# Mutating a nanobody against FrpC

The target was the iron-regulated protein FrpC of Celeribacter marinus, possibly a single domain of it. The site was a largely strand-built surface of aromatic, aliphatic and acidic side chains, bordered by loops and a helix.

Target sequence: MAIFLVWELSDLTQVGSGFSVNTGATPELVHVVDEDAFLENTDSTQTLETAQTLNGSSYATNSAVFVEDSYVMRPAGGPTDGSQDFTIFLLHVGGDWVGAASTAPLVEGASYTYVGSANTNPSVAYADLHVCFQAGT

Starting nanobody: EVQLVESGGGLVQPGGSLRLSCTASGMTDNILDTGWYRQAPGNQRELAATIIDDDPTFYADSVKGRFTISRDKNTVYLQMNSLKPEDTAVYYCHLLLFLGGGRLKRYWGQGTQVTVSS

In silico complex, binder last:
Amino acid sequence: MAIFLVWELSDLTQVGSGFSVNTGATPELVHVVDEDAFLENTDSTQTLETAQTLNGSSYATNSAVFVEDSYVMRPAGGPTDGSQDFTIFLLHVGGDWVGAASTAPLVEGASYTYVGSANTNPSVAYADLHVCFQAGT
Amino acid sequence: EVQLVESGGGLVQPGGSLRLSCTASGMTDNILDTGWYRQAPGNQRELAATIIDDDPTFYADSVKGRFTISRDKNTVYLQMNSLKPEDTAVYYCHLLLFLGGGRLKRYWGQGTQVTVSS
Repeated sequence: MAIFLVWELSDLTQVGSGFSVNTGATPELVHVVDEDAFLENTDSTQTLETAQTLNGSSYATNSAVFVEDSYVMRPAGGPTDGSQDFTIFLLHVGGDWVGAASTAPLVEGASYTYVGSANTNPSVAYADLHVCFQAGT
Repeated sequence: EVQLVESGGGLVQPGGSLRLSCTASGMTDNILDTGWYRQAPGNQRELAATIIDDDPTFYADSVKGRFTISRDKNTVYLQMNSLKPEDTAVYYCHLLLFLGGGRLKRYWGQGTQVTVSS
């Protein structure tokens, strides 16, 4: 139904009040079935369309998927006028934190700083999440 | 291991003030955010305020202008002024932490009761 990229937690390293994307990081394409067009916290109808391995663990078809926290991020050293700011969403699958979905692509080796509030009840349209259909990219 | 110790709750009359404290011990170098939630009886736990580093990043509309979050190293404070009966709740501090190795964890305090009653 919906697909989007997730940067797995094992591919991210915290740096100060932010994180960097590890060299060699490859985001995973996550397949979600949902009743509506929004990825939300607590919507039990959001499930994996197929079995997937995420963040080193295997999750079965229909494992619950939701986002719990969101953060506004800025590229390190980026403009303070917010023109390059974007949002990440911390993803749960099967009760585990697995990674971050994002409204912009994260760049391998780049660093990003938290500049906005944590939202513990986020909602984001799947259409706003970054997606790439090419395997291994 | 990370431990959170909360203090400062109590009983206060409407219009009064309280200052909550939450001190984190253990590994605190990797905090993503910290802040205060509250839960009134029969309600869901709600976010009251958050802070990243020493920059307040969120206040609930119901507390804006009355509550101030601040941080001094490993201690987070919530200054609550002009308290109202609807502020009565158990207040929980929390940390969200990167643990490394692909792991992320949320820690909660045990909660401190705030009661606003005439």

All structures and binding outcomes here were computed, not measured. Numbering is sequential along each chain, and each candidate was made from and compared with the incumbent, the best design so far.

## Candidate 1

Thr57Ile gave a better predicted binder and became the incumbent. In CDR2, threonine had rested on target Gly116 and Ser117. Isoleucine kept Gly116, reached Tyr71 and formed a backbone hydrogen bond with Ser117. The added nonpolar contact may have outweighed the loss of binder Asp53's hydrogen bond to target Ser17.

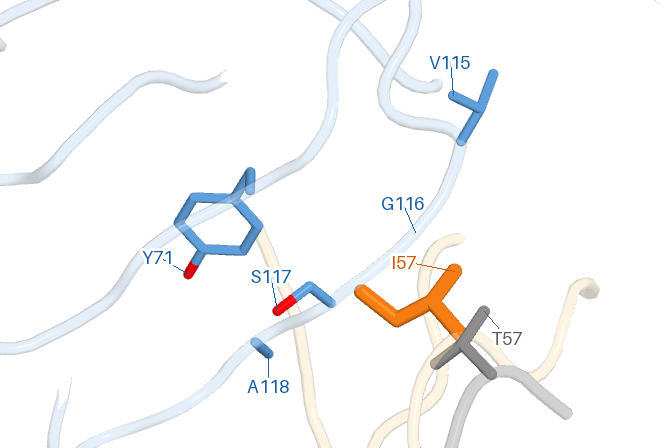
Thr57Ile near target Tyr71, Gly116 and Ser117, with the old side chain gray, the new one orange and target residues blue. Throughout, dashed lines are the polar contacts of just the one model drawn; the text follows the consensus of the predictions, so the two can differ.

## Candidate 2

Arg106Ile was predicted to bind far worse and was dropped. The CDR3 arginine had formed a salt bridge with target Asp69, which isoleucine cannot do, and no reliable complex emerged.

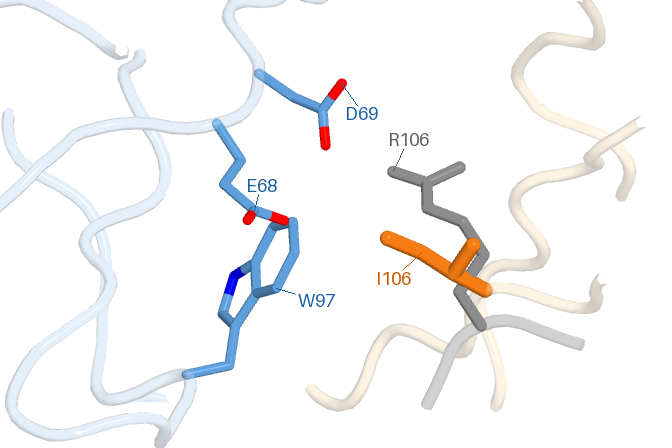
Arg106Ile beside target Glu68, Asp69 and Trp97.

## Candidate 3

With Asp33His + Phe98Tyr + Leu104Arg, predicted affinity was far lower, and the incumbent stayed. Binder Asp33 had hydrogen-bonded to target Tyr71, Phe98 had touched Leu9 and Gln14, and Leu104 had lain against Leu9 and Trp97. A charge on that greasy patch may have been costly, but the placement was uncertain and no mutation was isolated.

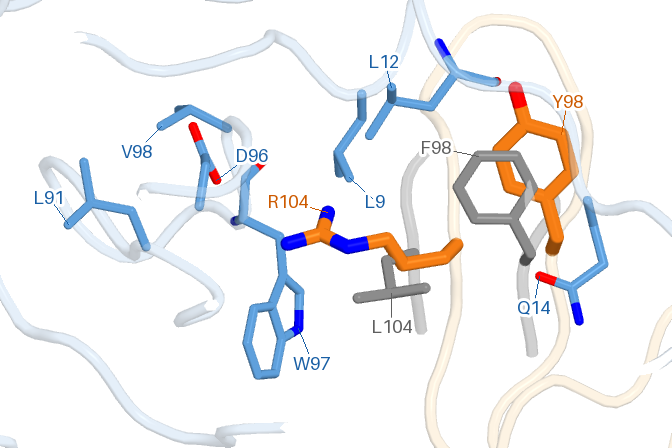
Leu104Arg and Phe98Tyr, laid onto the earlier pose, near target Leu9, Gln14 and Trp97.

## Candidate 4

Ile52Leu + Leu96His + Gly102Asn made a much poorer predicted binder and was discarded. Binder Ile52 had contacted target Ser17, Tyr71 and Tyr114, Leu96 had grazed a mostly hydrophobic patch, and Gly102 had made a backbone hydrogen bond to Asn55. Without a dependable model, the cause remained unclear.

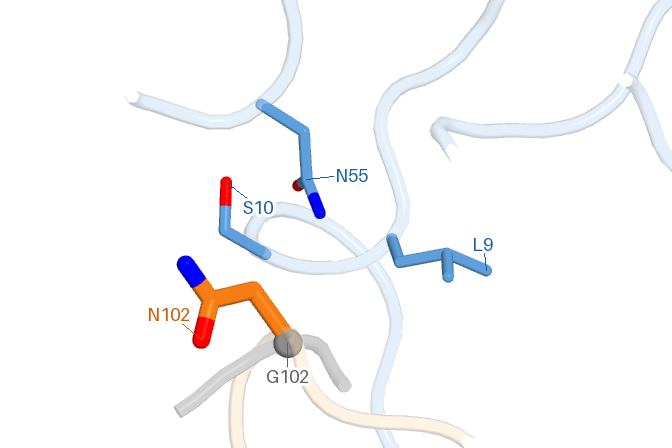
Gly102Asn, laid onto the earlier pose, near target Leu9, Ser10 and Asn55.

## Candidate 5

Asp53Gly + Pro56Val + Phe98Trp was predicted to bind better and took over. In CDR2, Gly53 largely gave up target Ser17, while Val56 reached Tyr114 and Val115, where proline had made no steady contact. In CDR3, Trp98 kept target Gln14 and exchanged Leu9 for Leu12.

Binder Asp54 and Asp55 gained hydrogen bonds to target Ser17, and Arg106 added a salt bridge to Glu68, although Thr50, Ile52 and Ile57 lost some packing. The credit could not be divided.

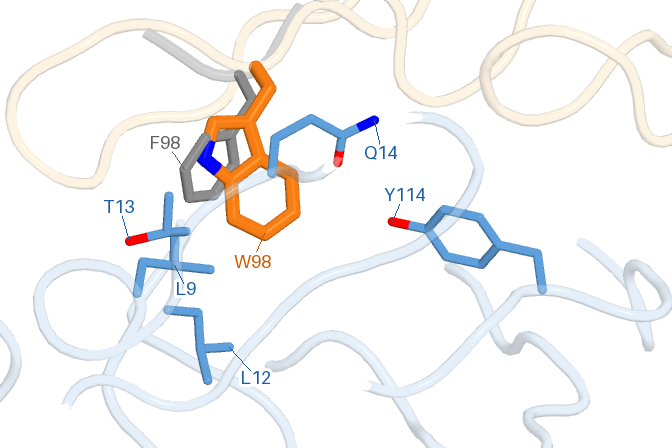
Phe98Trp among target Leu9, Leu12 and Gln14.

## Candidate 6

Leu32Tyr left predicted affinity far lower and was rejected. This CDR1 leucine had sat against target Tyr71 and Tyr114. Its replacement could not be docked with confidence, so contacts offered no explanation.

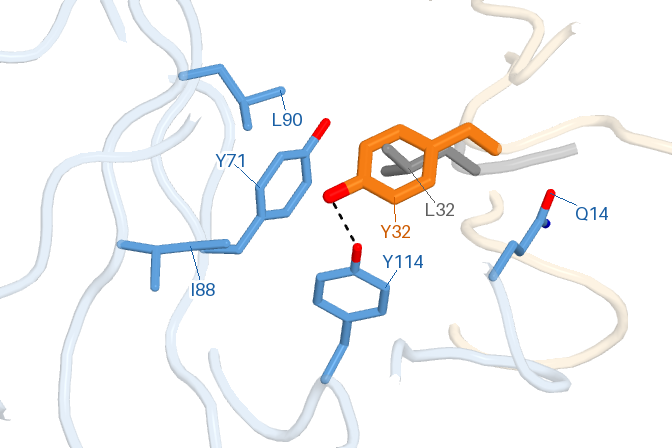
Leu32Tyr near target Gln14, Tyr71 and Tyr114.

## Candidate 7

Trp98Leu + Arg106Lys was a far poorer predicted binder, leaving the incumbent in place. Leucine offered less surface to target Leu12 and Gln14, and lysine fewer hydrogen-bond donors to Glu68 and Asp69. Either could have mattered, and no convincing complex formed.

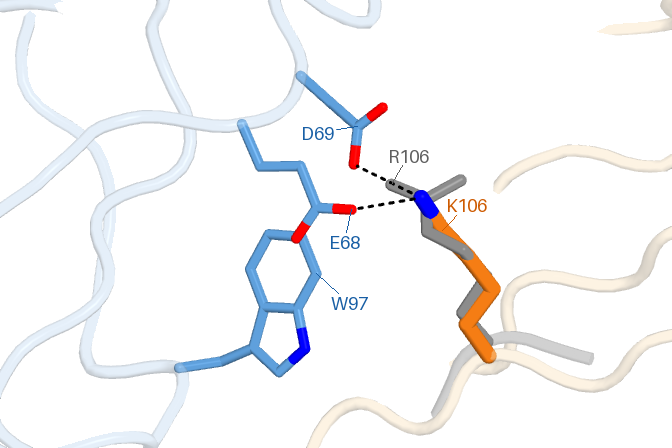
Arg106Lys beside target Glu68, Asp69 and Trp97.

## Candidate 8

Leu32Lys + Arg106Lys was predicted to bind much worse and was set aside. Lys32 kept both target tyrosines, touched Gln14 and hydrogen-bonded to Tyr114. Lys106 preserved the salt bridges and reached target Trp97. These contacts did not explain the drop, though partly burying a charge at binder position 32 may have been expensive.

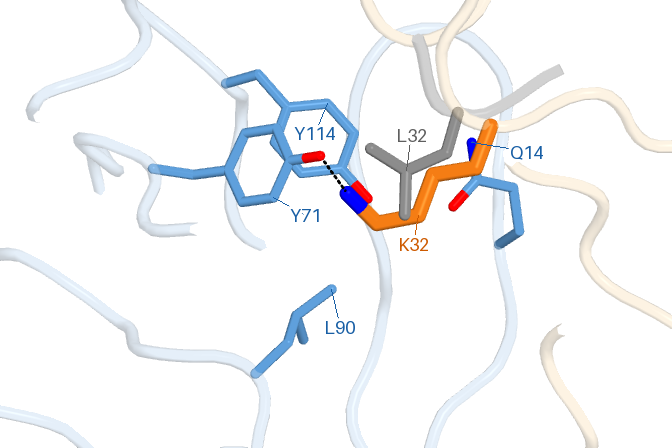
Leu32Lys near target Gln14, Tyr71 and Tyr114.

## Candidate 9

For Ile31Thr + Arg106Tyr, predicted affinity was much lower, and neither mutation was kept. CDR1 position 31 retained its backbone hydrogen bond to target Gln14. Tyr106 leaned on target Trp97 but gave up the salt bridges to Glu68 and Asp69, the likelier source of the damage.

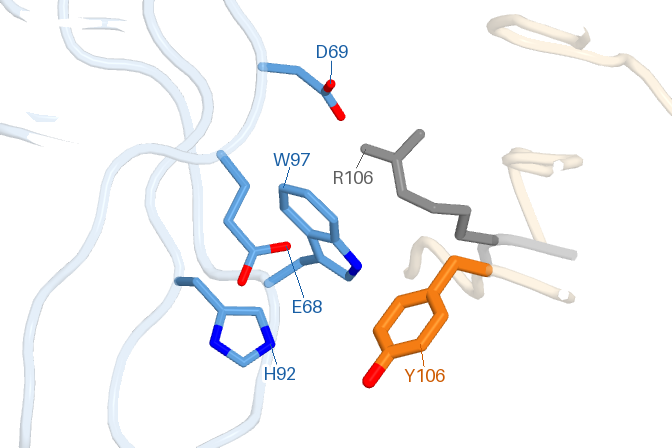
Arg106Tyr near target Glu68, Asp69 and Trp97.

## Candidate 10

Thr34Phe produced a better predicted binder and was carried forward. Neither side chain at this CDR1 position steadily touched the target, yet binder Trp98 gained target Phe19, and Arg106 gained Trp97. This position usually faces the nanobody core, so phenylalanine may have helped by adjusting the loops from within.

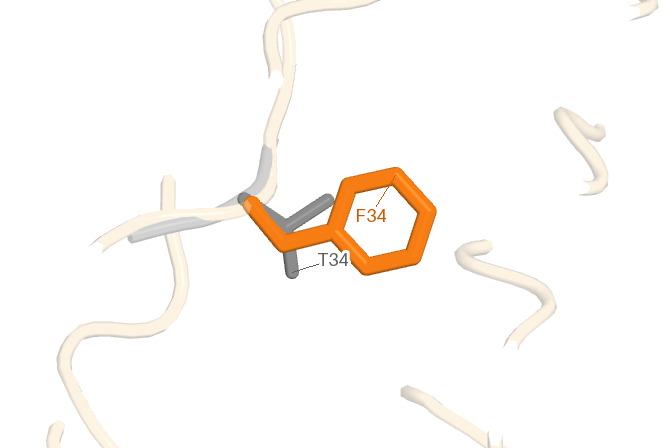
Thr34Phe, with no target residue close enough to draw.

## Candidate 11

Leu32Ser + Val56Tyr + Leu96Phe was predicted to bind far worse, so the incumbent stood. Serine removed nonpolar bulk next to target Tyr71 and Tyr114, while the two rings added bulk near Val115 and Trp97, respectively. The model was too uncertain to separate a gap from a clash.

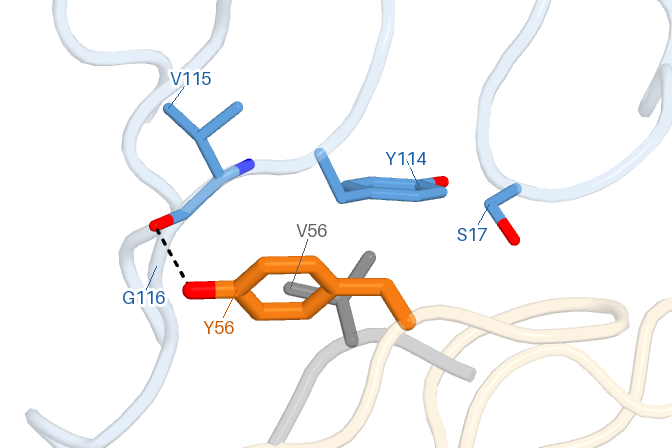
Val56Tyr near target Ser17, Tyr114 and Val115.

## Candidate 12

Ile31His + Leu104Met + Arg106Asn had far lower predicted affinity and was abandoned. The original residues had engaged target Gln14, the Leu9 and Trp97 patch, and the acidic pair, respectively. No trustworthy complex emerged, but losing the positive charge at binder position 106 was again a plausible cause.

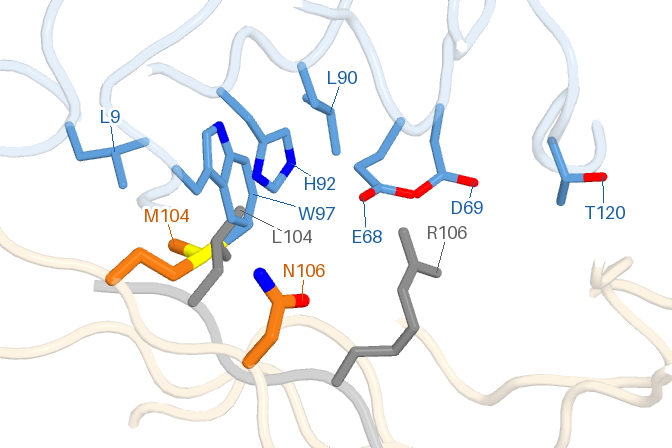
Leu104Met and Arg106Asn near target Leu9, Glu68, Asp69 and Trp97.

## Candidate 13

Val56Trp + Trp98Thr yielded a much poorer predicted binder and was not retained. Tryptophan may have crowded target Tyr114 and Val115, and threonine could hardly replace a ring spanning Leu12, Gln14 and Phe19. Both ideas remained guesses, as the binder found no secure position.

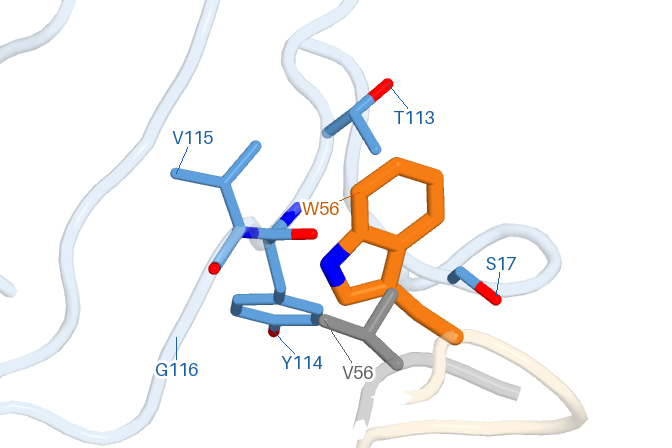
Val56Trp near target Ser17, Tyr114 and Val115.

## Candidate 14

Ile52Ala + Asp54Ile + Phe58Pro, all in CDR2, was predicted to bind much worse and was dropped. Ala52 kept target Tyr71 but lost Tyr114 and Gly116, while Pro58 still met Gly116 and Ser117. Binder positions 54 and 55 lost their backbone hydrogen bonds to target Ser17, suggesting that the loop had loosened.

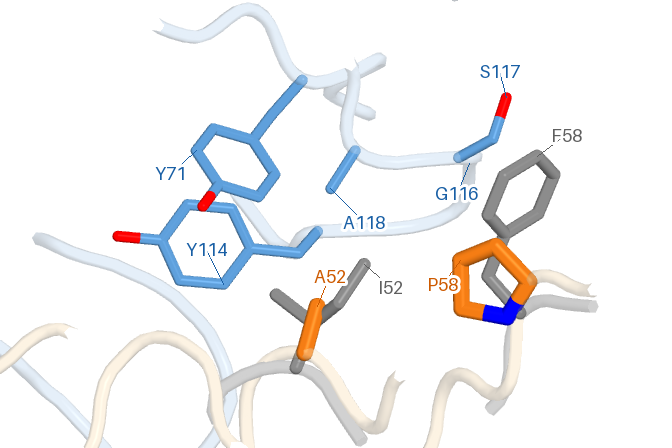
Ile52Ala and Phe58Pro near target Tyr71, Tyr114, Gly116 and Ser117.

## Candidate 15

Leu32Tyr, now on the Phe34 background, was again a far poorer predicted binder and was rejected. Tyrosine kept both target rings, added Gln14 and hydrogen-bonded to Tyr114. Binder Val56 gained target Ser17, but Asp33 lost packing on Tyr71 and Ile52 lost Gly116. The new hydrogen bond may have come at its neighbours' expense.

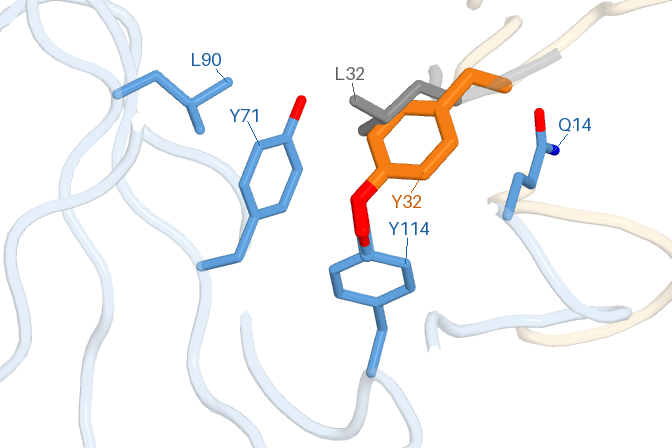
Leu32Tyr beside target Gln14, Tyr71, Leu90 and Tyr114.

## Candidate 16

With Leu32Trp + Ile57Thr + Arg103Gln, predicted affinity was higher, giving a new incumbent. Trp32 kept target Tyr71 and spread from there over Gln14, Ser17 and Gly18, leaving Tyr114. Ile57 had by now only skimmed the target, and the restored threonine made no steady contact. CDR3 position 103 merely brushed target Leu9 before and after.

Binder Ile52 and Val56 gained target Ser17 and Phe58 gained Tyr114, while Ile52 lost Gly116 and Asp54 lost Gly16 and Ser17. The broad indole may have found a fit unavailable to tyrosine, lysine or serine, but it was never tested alone.

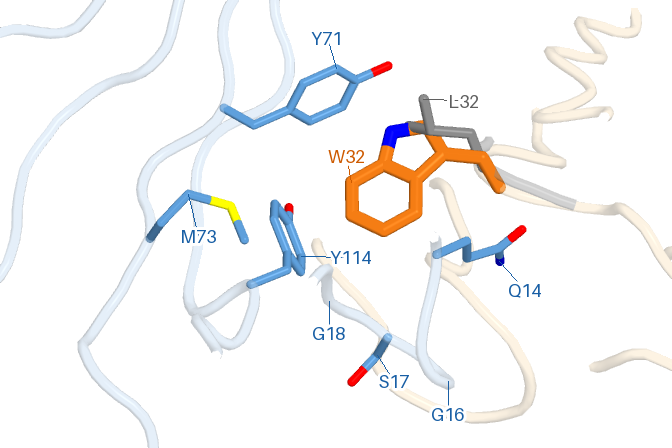
Leu32Trp near target Gln14, Ser17, Gly18 and Tyr71.

## Candidate 17

Phe58Val was predicted to bind far worse and was discarded. The CDR2 ring had covered target Tyr114, Gly116 and Ser117, whereas valine reached only Tyr114. Packing was lost elsewhere too, and new backbone hydrogen bonds to target Ser17 did not compensate. Glycine leaves a strand exposed, which probably suited a flat ring.

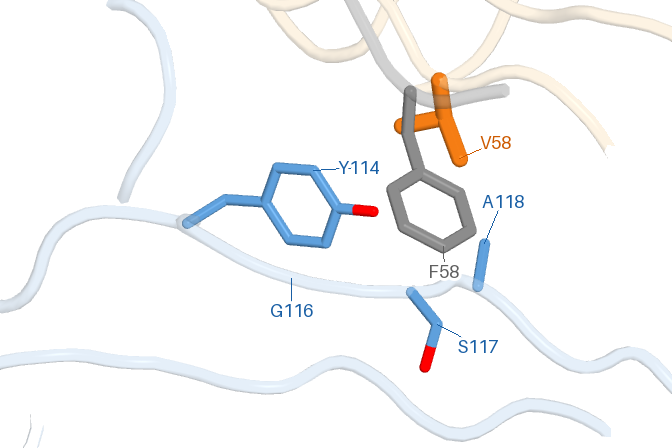
Phe58Val beside target Tyr114, Gly116 and Ser117.

## Candidate 18

Asp33Gly + Leu104Met was a better predicted binder and was adopted. Gly33 surrendered the contacts with target Tyr71, but also removed a negative charge earlier seen near target Asp69. Flexible Met104 kept target Leu9 and Trp97, including a backbone hydrogen bond to the latter, and reached Leu90. Framework Tyr37 and Leu47 engaged target Ala118, and binder Ile52 traded packing on Ser17 for a backbone hydrogen bond. Either mutation could have driven the gain.

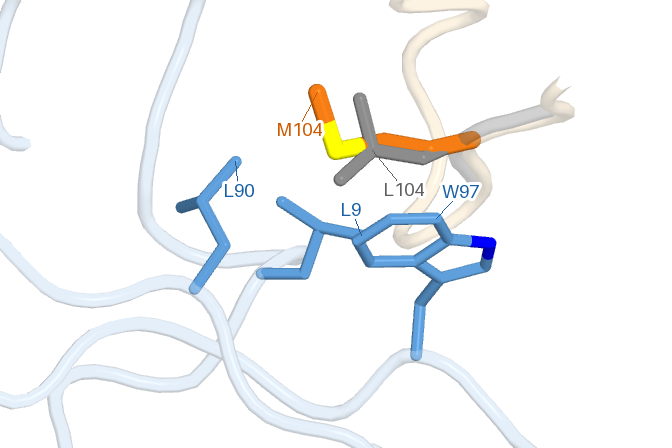
Leu104Met among target Leu9, Leu90 and Trp97.

## The resulting design

Candidate 18 was the best overall, with a confidently modelled interface and far higher predicted affinity than the start. It carried Leu32Trp + Asp33Gly + Thr34Phe + Asp53Gly + Pro56Val + Phe98Trp + Arg103Gln + Leu104Met.

Final nanobody: EVQLVESGGGLVQPGGSLRLSCTASGMTDNIWGFGWYRQAPGNQRELAATIIGDDVTFYADSVKGRFTISRDKNTVYLQMNSLKPEDTAVYYCHLLLWLGGGQMKRYWGQGTQVTVSS

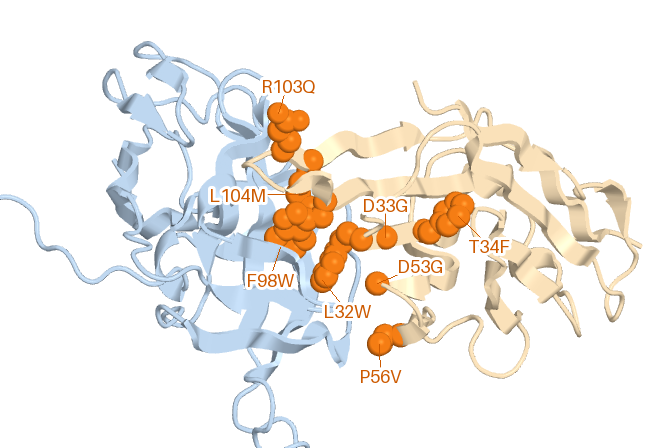
The final complex, with the target pale blue, the binder pale orange and side chains differing from the start as orange spheres.

## What this target wants

The predictions favored broad nonpolar coverage anchored by salt bridges. In CDR3, that meant Arg106 against target Glu68 and Asp69, Trp98 over Leu9, Leu12, Gln14 and Phe19, and Met104 on Leu9, Leu90 and Trp97. In CDR1, they favored Trp32 across target Gln14, Gly18 and Tyr71, with Phe34 helping indirectly. CDR2 did best with aliphatic Ile52 and Val56 near target Tyr114 and aromatic Phe58 over Gly116 and Ser117. Backbone hydrogen bonds to target Gln14, Ser17, Asn55 and Trp97 completed the fit, along with framework contacts around Ala118 and Thr120.

The clearest things to avoid were isoleucine at binder position 106, tyrosine at 32 and valine at 58, each tested alone. Other replacements of Arg106, smaller residues at 98 and large rings at 56 also accompanied lower predicted affinity, though only in combinations. Extra hydrogen bonds were no guarantee of better predicted binding, especially where packing was lost.